Student: The target is human FAM13B: IPLDELQQGGHPDNEVPFIVRHVVDYIEEHGGLEQQGLFQVNGNAETVEWLRQRYDSGEEVDLVKEADVPSAISLLRFFLQELPEPVIPGSLHIHLMQLSQDYNNEDEFGRKLRFLLQQLPPVNYSLLKFLCRFLANVASHHEEIWSANSLAAVFGPDVFHIYTDVEDMKEQEIVSRIMAGLLENYYEFF

The starting antibody Fv is: VH: QVQLVESGGGVVQPGRSLRLSCTASGFTFSSYGMHWVRQAPAKGLEWVATIWYDGYMKTYADSVKGRFTFSRDNSQDTLYLQLNSLRPEDTAVYYCARDQYPDNWANYAFDIWGQGTMVTVSS VL: AIRMTQSPSSFSASTGDRVTITCRASQDINSYVAWYQQKSGKAPKFLIYAASTLQSGVPSRFSGSGSGTDFTLTINSLQSEDFATYYCQQYYEDPLTFGQGTRVEIT

Predicted starting complex, target first:
Amino acid sequence: IPLDELQQGGHPDNEVPFIVRHVVDYIEEHGGLEQQGLFQVNGNAETVEWLRQRYDSGEEVDLVKEADVPSAISLLRFFLQELPEPVIPGSLHIHLMQLSQDYNNEDEFGRKLRFLLQQLPPVNYSLLKFLCRFLANVASHHEEIWSANSLAAVFGPDVFHIYTDVEDMKEQEIVSRIMAGLLENYYEFF
Amino acid sequence: QVQLVESGGGVVQPGRSLRLSCTASGFTFSSYGMHWVRQAPAKGLEWVATIWYDGYMKTYADSVKGRFTFSRDNSQDTLYLQLNSLRPEDTAVYYCARDQYPDNWANYAFDIWGQGTMVTVSS
Amino acid sequence: AIRMTQSPSSFSASTGDRVTITCRASQDINSYVAWYQQKSGKAPKFLIYAASTLQSGVPSRFSGSGSGTDFTLTINSLQSEDFATYYCQQYYEDPLTFGQGTRVEIT
């Protein structure tokens, strides 16, 4: 379901889809984020699929009683993966790939990235901002376990829909670099 | 030999429209982002609009958003600025300008300017 | 929007004088500043970018300096052809903005 259609579900605040806000709030409230590998662990497949179907049908979901943190993380990642268009639209990917020319100039890289973010549809920008705030907070509060780089490696592919075999390492590198930059410098970009 | 030439200015009444053109020569037009800048009589420079080298994105000053439309035809090396719902405060010389660096979408300085075309909006 | 404030708005000077024009940004813009010269009835001419880098073909008597919020254009020995209005411009972020201009008059 396209992002602009999901916002019509009665949750206009921050223009973020209800499922995303609900799941992220649950993850933040129930902790366990100090566990090594948590964002890389798949939740129970039956639980995740059952919750997904209930959100899709508009049923109320009580994540405290019905989920755990791994299942909530899996649900968030699944949501990002299944969007018809990625949060960072494919139409901008060629321009984003050109940022590799500025790897050695952090100020210019950041300035150019800011110009590109200004081109996002408002709904995509709001979701990206919300997600990056969450991930940046995780990185700042759990430094020994979660770095911006490690979280970017996990969520970068989901945000761009760039899932590469070993052969497309350059695309994966710039995607990770962009995501890490957004998390490390959150307030500069948002 | 690098040159930008604006045309299409004139005198019009408020509420009317004009279409400005800017023809480029002497460089690879399709590689450069382009801008419109205007200057009201005896006033300073005001940025109006930017278009990326490939035409994919366009940005506008708040004062003209919704009324002006920027486009480019890379096959004819020509820029167009459609000025709709013109107001007296749109009276200005309109310059087209080239962004400094090719194959780039971020804005930099403006290294080549045309001589401008005058738009006068009065009743 | 980032405001660029130039000073002075105008002044008179003689050939040979050292002329200094300042431009202040309403926020830190690093060094993303350009300077332009505009003679009466003509299009602006590109002089300086990145606060201090001279465009090819610009006489060495022109120089730029500054970073952050305060920027300066200097003409070390004013020539008769330097009578003009000078504009600073930030290109740090949209909307792109110019200073209001500084007019240099020959005494």
């Amino acid at each position: 379901i396209p992002l602009d259609e999901l916002q019509q579900g009665g949750h206009p605040d921050n223009e973020v889809p209800f499922i995303v806000r609900h799941v992220v709030d649950y993850i933040e409230e129930h902790g366990g984020l100090e566990q090594q590998g948590l964002f890389q662990v798949n939740g129970n497949a039956e639980t995740v699929e059952w919750l997904r179907q209930r959100y899709d049908s508009g049923e109320e979901v009580d994540l405290v009683k019905e989920a755990d943190v791994p299942s909530a993380i899996s649900l968030l990642r699944f949501f990002l993966q299944e969007l018809p268009e990625p949060v960072i639209p494919g139409s901008l990917h060629i321009h984003l790939m050109q940022l590799s020319q500025d790897y050695n100039n952090e100020d210019e890289f950041g300035r150019k990235l800011r110009f590109l973010l200004q081109q996002l549809p408002p709904v995509n920008y709001s979701l990206l901002k919300f997600l990056c705030r969450f991930l940046a907070n995780v990185a700042s509060h759990h430094e020994e376990i979660w770095s911006a780089n490690s979280l970017a490696a996990v969520f970068g592919p989901d945000v761009f829909h760039i899932y590469t075999d070993v052969e497309d390492m350059k695309e994966q590198e710039i995607v990770s670099r962009i995501m890490a930059g957004l998390l490390e410098n959150y307030y500069e970009f948002f | 030999q690098v040159q930008l030439v604006e045309s299409g200015g004139g005198v019009v009444q408020p509420g009317r429209s004009l279409r400005l053109s800017c023809t480029a020569s002497g460089f690879t037009f399709s590689s450069y982002g382009m801008h419109w800048v205007r200057q009201a009589p005896a006033k300073g420079l005001e940025w109006v609009a930017t278009i990326w080298y490939d035409g994919y994105m366009k940005t506008y000053a708040d004062s003209v958003k919704g009324r002006f439309t920027f486009s480019r035809d890379n096959s004819q090396d020509t820029l167009y600025l459609q000025l709709n719902s013109l107001r007296p405060e749109d009276t200005a010389v309109y310059y087209c300008a080239r962004d400094q660096y090719p194959d780039n979408w971020a804005n930099y300085a403006f290294d080549i300017w045309g001589q401008g075309t005058m738009v006068t909006v009065s009743s | 929007a980032i405001r660029m404030t130039q000073s002075p708005s105008s002044f008179s000077a003689s050939t040979g004088d050292r002329v200094t024009i300042t431009c202040r940004a309403s926020q830190d813009i690093n060094s993303y500043v350009a300077w332009y010269q505009q003679k009466s009835g003509k299009a602006p001419k590109f002089l300086i970018y990145a606060a201090s880098t001279l465009q090819s073909g610009v006489p060495s008597r022109f120089s730029g300096s500054g970073s952050g919020t305060d920027f300066t254009l200097t003409i070390n020995s004013l020539q008769s052809e330097d009578f003009a209005t000078y504009y600073c411009q930030q290109y740090y972020e949209d909307p792109l903005t110019f200073g209001q201009g500084t007019r240099v008059e020959i005494t």

How does it sit?

Tutor: All structures and binding effects here are computed, not measured. Numbering is sequential along each chain, and residues without a chain label are the target's.

The Fv covers a largely helical patch. Heavy-chain Trp52 and Trp105 rest against His95 and Leu116, while heavy-chain Tyr108 hydrogen-bonds to Glu108 and Arg111. The light chain reaches target residues including Asp107, Arg114 and Phe115. This design is our first template, which a mutant replaces only by ranking higher.

Student: What do heavy-chain N104Q and W105Y do?

Tutor: Predicted affinity holds level, so the template stays. The glutamine hydrogen-bonds to Gln98. The tyrosine gives up tryptophan's packing against His95, Leu99 and Leu116 but bonds to Gln101 and Asp102, so polar gains may offset lost packing.

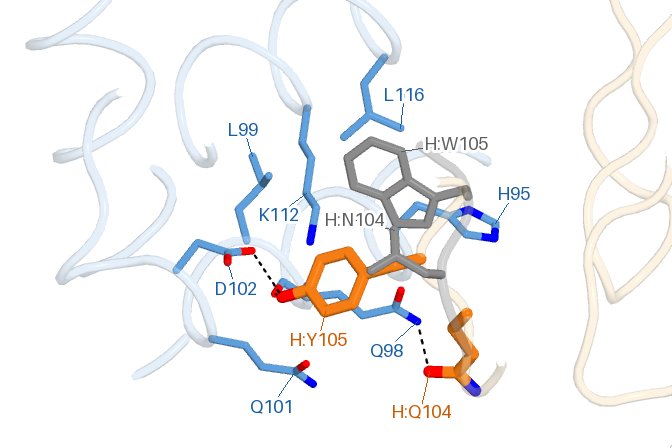
Heavy-chain N104Q and W105Y near Gln98, Gln101 and Lys112, with old side chains gray, new ones orange and target residues blue. These views use one predicted model apiece and draw its polar contacts as dashes; only those that persist from model to model count as bonds in the text.

Student: And heavy-chain N104Q with light-chain D94V?

Tutor: The pair is predicted to be harmless, but isn't kept. This glutamine only grazes Gln98 and Lys112. The valine lies against Phe115 as aspartate did, adding a backbone hydrogen bond to Gln118.

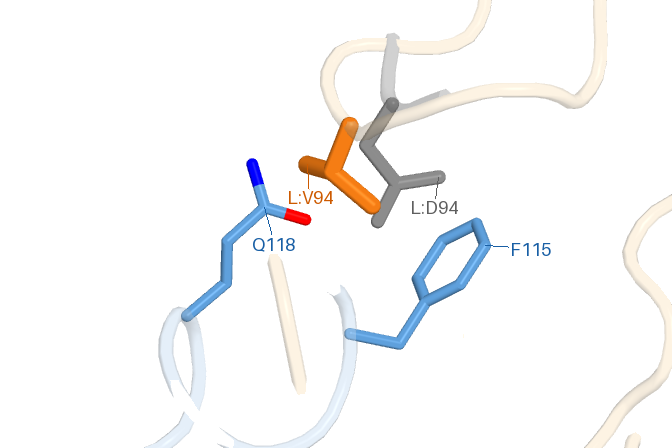
Light-chain D94V beside target Phe115 and Gln118.

Student: How about heavy-chain N104E with light-chain D94Y?

Tutor: This mutant comes out ahead in the prediction and becomes the template. Where asparagine only brushed Lys112, the negative glutamate forms a salt bridge. The tyrosine keeps the Phe115 contact and adds packing and a backbone hydrogen bond with Gln118. Either swap could be responsible.

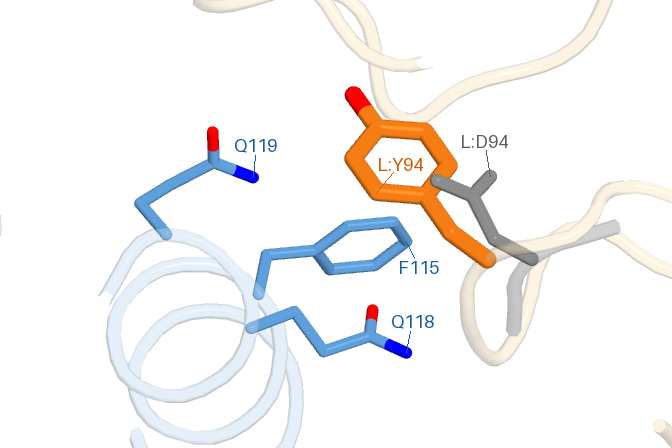
Light-chain D94Y with target Phe115, Gln118 and Gln119.

Student: What happens with light-chain Y92D?

Tutor: Predicted binding is about the same, and the template stands. Tyrosine lay against Arg111 and Arg114, hydrogen-bonding to the latter. Aspartate offers Arg114 a salt bridge and a backbone hydrogen bond instead, apparently an even trade.

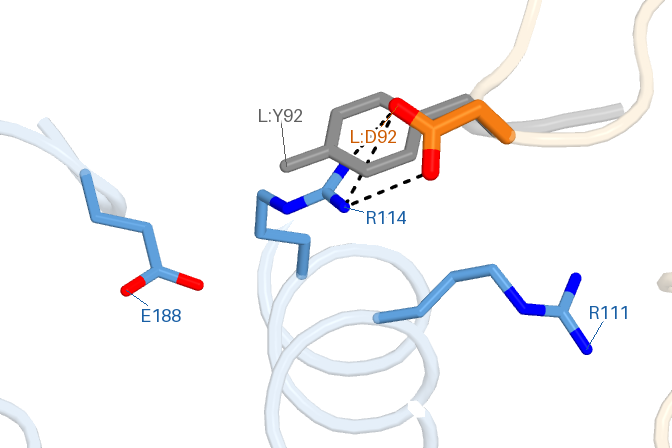
Light-chain Y92D among target Arg111, Arg114 and Glu188.

Student: And heavy-chain N107R?

Tutor: It is predicted to weaken binding and is dropped. Arginine keeps the backbone bond to Arg111 and pairs with Glu108, but loses asparagine's contact with Phe115 and brings positive charge close to Arg111. Those costs probably outweigh the salt bridge.

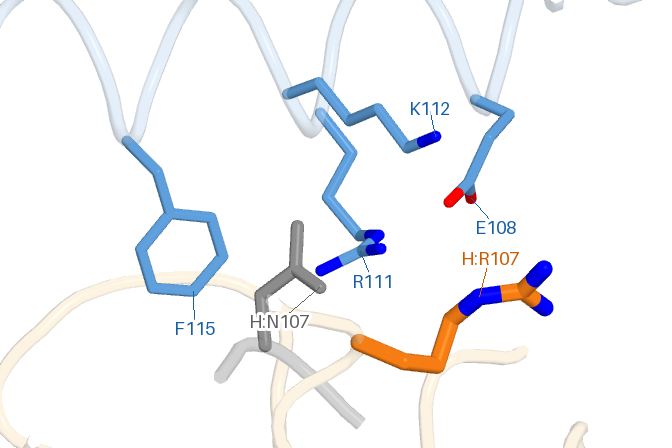
Heavy-chain N107R near target Glu108, Arg111 and Phe115.

Student: What about light-chain E93M?

Tutor: Predicted affinity falls sharply, so the glutamate stays. It only skims Arg114, Phe115 and Gln118, yet the mutant cannot be placed reliably on the target. Such faint contacts don't explain the drop.

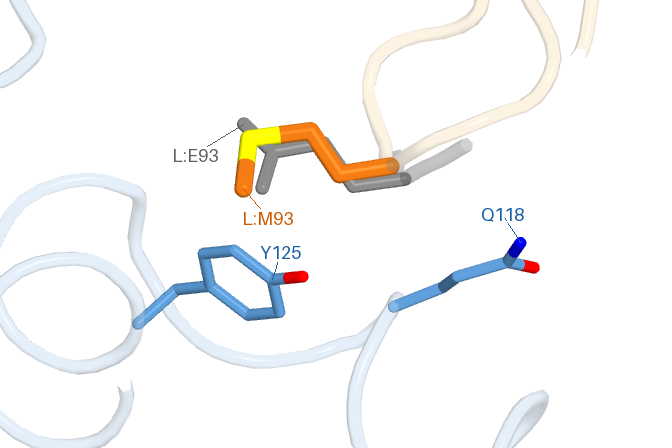
Light-chain E93M, with the old binder overlaid on the new pose, near target Gln118 and Tyr125.

Student: And light-chain E93Y?

Tutor: This too is expected to be a far weaker binder and is set aside. Its placement is likewise uncertain. Both swaps remove a negative charge near Arg114, though a link to the outcome is only a guess.

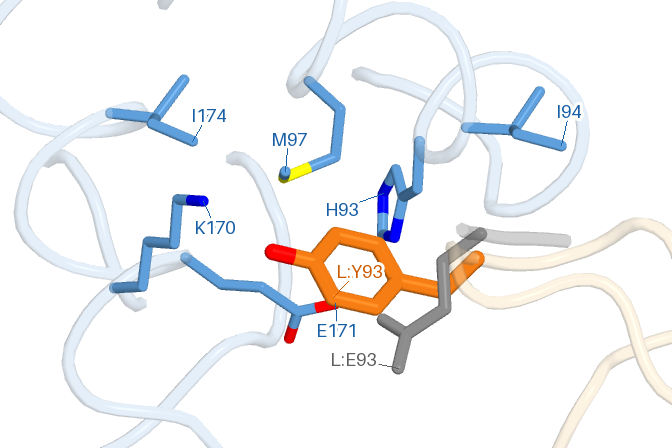
Light-chain E93Y, with the old binder overlaid on the new pose, near target His93, Met97 and Glu171.

Student: What does heavy-chain N107P do?

Tutor: It is predicted to strengthen binding greatly and joins the template. Like asparagine, proline touches Phe115 and bonds through its backbone to Arg111, while neighboring heavy-chain Ala106 regains contact with Lys112. The ring may hold the loop in a shape that fits the helix.

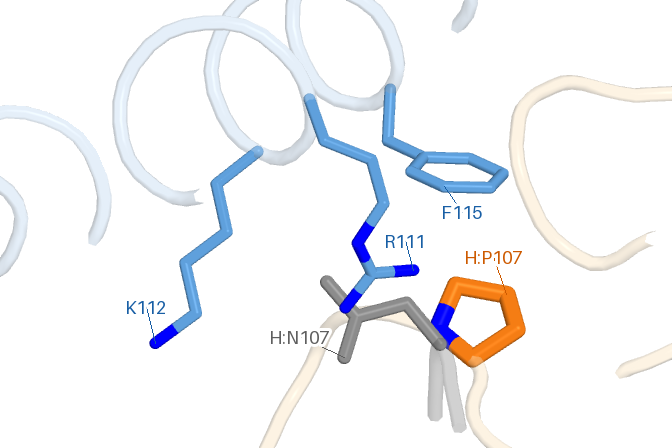
Heavy-chain N107P beside target Arg111, Lys112 and Phe115.

Student: Suppose we combine heavy-chain E104W and Y108Q with light-chain N30Q?

Tutor: The prediction is roughly a tie, so none is kept. Tryptophan trades the Lys112 salt bridge for packing against Gln98, Gln101 and Lys112. Heavy-chain Gln108 still bonds to Glu108 but lets go of Arg111, and light-chain Gln30 holds Asp107 as asparagine did.

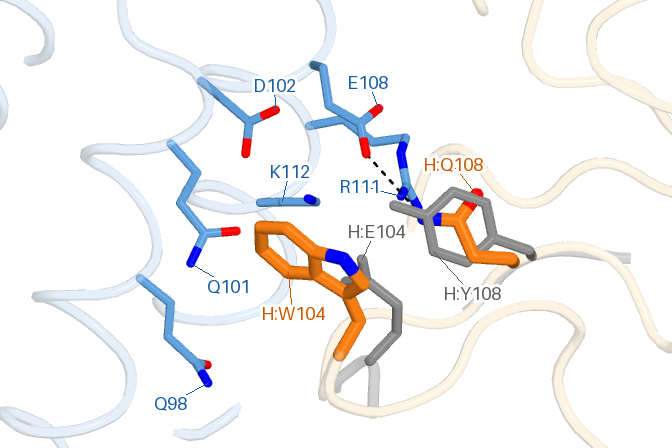
Heavy-chain E104W and Y108Q with target Gln98, Glu108, Arg111 and Lys112.

Student: And light-chain E93M with Y94I?

Tutor: That mutant comes out behind in the prediction and is discarded. Methionine now rests on Arg114 as glutamate did, and isoleucine preserves tyrosine's contacts with Phe115 and Gln118. Elsewhere, light-chain Leu96 loses Phe115 and heavy-chain Thr59 loses its bond to Gln119, but the cause is unclear.

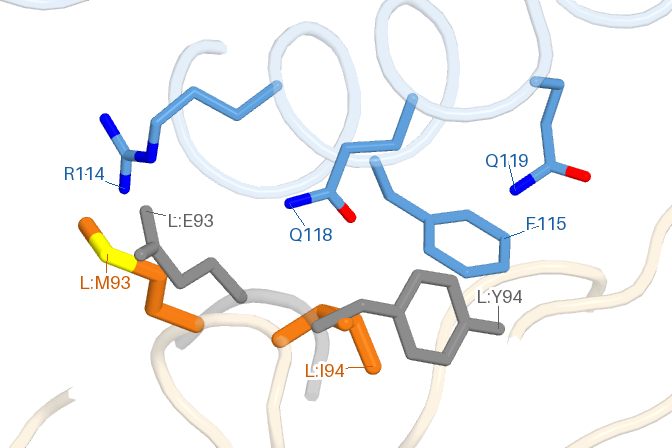
Light-chain E93M and Y94I near target Arg114, Phe115 and Gln118.

Student: How do light-chain N30Q and Y94A fare?

Tutor: Predicted affinity hardly moves, leaving the template unchanged. Glutamine again holds Asp107. Alanine sheds tyrosine's packing on Phe115 and Gln118 but keeps the backbone bond to Gln118, suggesting the aromatic ring is dispensable.

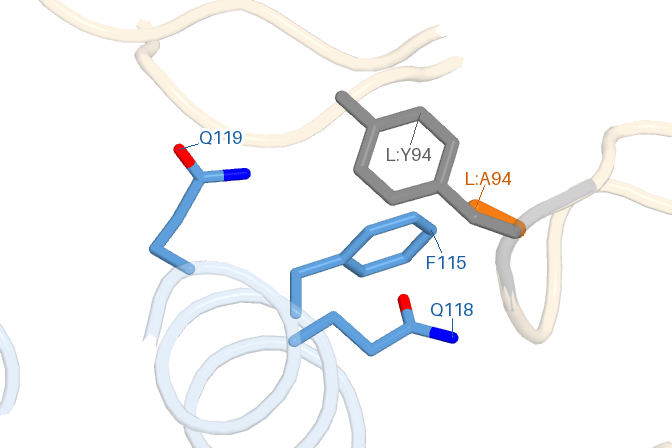
Light-chain Y94A beside target Phe115, Gln118 and Gln119.

Student: What about heavy-chain M57N and T59Q with light-chain N30R?

Tutor: Predicted affinity rises, and all three enter the template. Heavy-chain Asn57 replaces methionine's packing on His95 and Gln119 with a hydrogen bond to Gln119. Heavy-chain Gln59, longer than threonine, keeps its Gln119 bond and also reaches the backbone of Gln118. Light-chain Arg30 turns a hydrogen bond to Asp107 into salt bridges with Asp107 and Glu188. Each seems suited to its partners, but their contributions can't be separated.

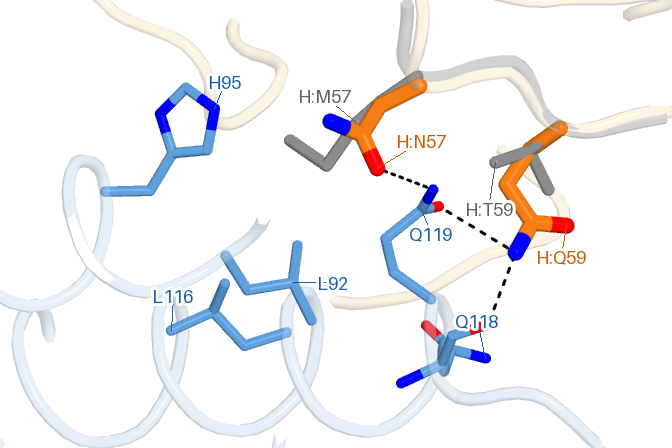
Heavy-chain M57N and T59Q with target His95, Gln118 and Gln119.

Student: And heavy-chain Y53L with light-chain Y94N and L96I?

Tutor: Together they are predicted to be harmful, so the template stays. Heavy-chain Leu53 has no hydroxyl and loses the Gln98 bond. Light-chain Asn94 keeps its backbone bond to Gln118 but no longer packs there, and light-chain Ile96 scarcely reaches Phe115, where leucine rested. Any of these losses could matter.

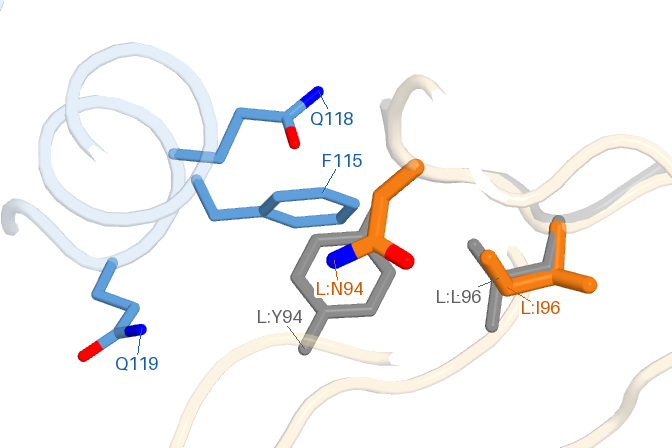
Light-chain Y94N and L96I near target Phe115 and Gln118.

Student: What do heavy-chain P107V and light-chain Y92D do?

Tutor: They are predicted to weaken binding and aren't kept. Valine retains proline's contacts, while aspartate again trades packing for a salt bridge with Arg114. Light-chain Arg30 also loses its Asp107 bridge and sits near the positive Arg114. Since Y92D alone was neutral on an earlier template, losing proline's rigidity is the likelier cause.

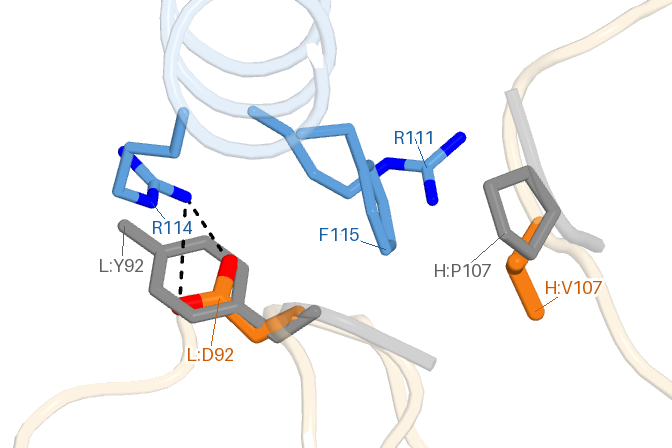
Heavy-chain P107V and light-chain Y92D with target Arg111, Arg114 and Phe115.

Student: Which design ranks highest overall?

Tutor: The template carrying heavy-chain M57N, T59Q, N104E and N107P with light-chain N30R and D94Y. It is expected to be a far stronger binder than the start, and its interface is modelled with confidence.

Its sequence is: VH: QVQLVESGGGVVQPGRSLRLSCTASGFTFSSYGMHWVRQAPAKGLEWVATIWYDGYNKQYADSVKGRFTFSRDNSQDTLYLQLNSLRPEDTAVYYCARDQYPDEWAPYAFDIWGQGTMVTVSS VL: AIRMTQSPSSFSASTGDRVTITCRASQDIRSYVAWYQQKSGKAPKFLIYAASTLQSGVPSRFSGSGSGTDFTLTINSLQSEDFATYYCQQYYEYPLTFGQGTRVEIT

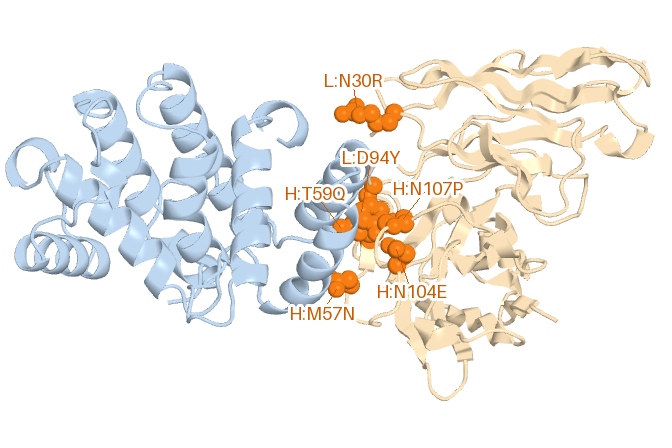
The whole complex, with the target pale blue, the binder pale orange and side chains that differ from the start as orange spheres.

Student: So what does this target want from a binder?

Tutor: The predictions favor a packed center with matched polar groups around it. The clearest preference is proline at heavy-chain 107, against Phe115. Heavy-chain Trp52 and Trp105 cover His95, heavy-chain Tyr53 bonds to Gln98, and light-chain Leu96 adds packing on Phe115.

Around these, the favored combinations have amides at heavy-chain 57 and 59 for Gln118 and Gln119, arginine at light-chain 30 for Asp107 and Glu188, and glutamate at heavy-chain 104 for Lys112, though tryptophan is tolerated there alongside other swaps. Light-chain 94 can bond to Gln118 through its backbone with various uncharged side chains.

The predictions argue against arginine at heavy-chain 107, replacing light-chain Glu93 with methionine or tyrosine, and giving up contacts with Gln98, Phe115 and Gln118 together.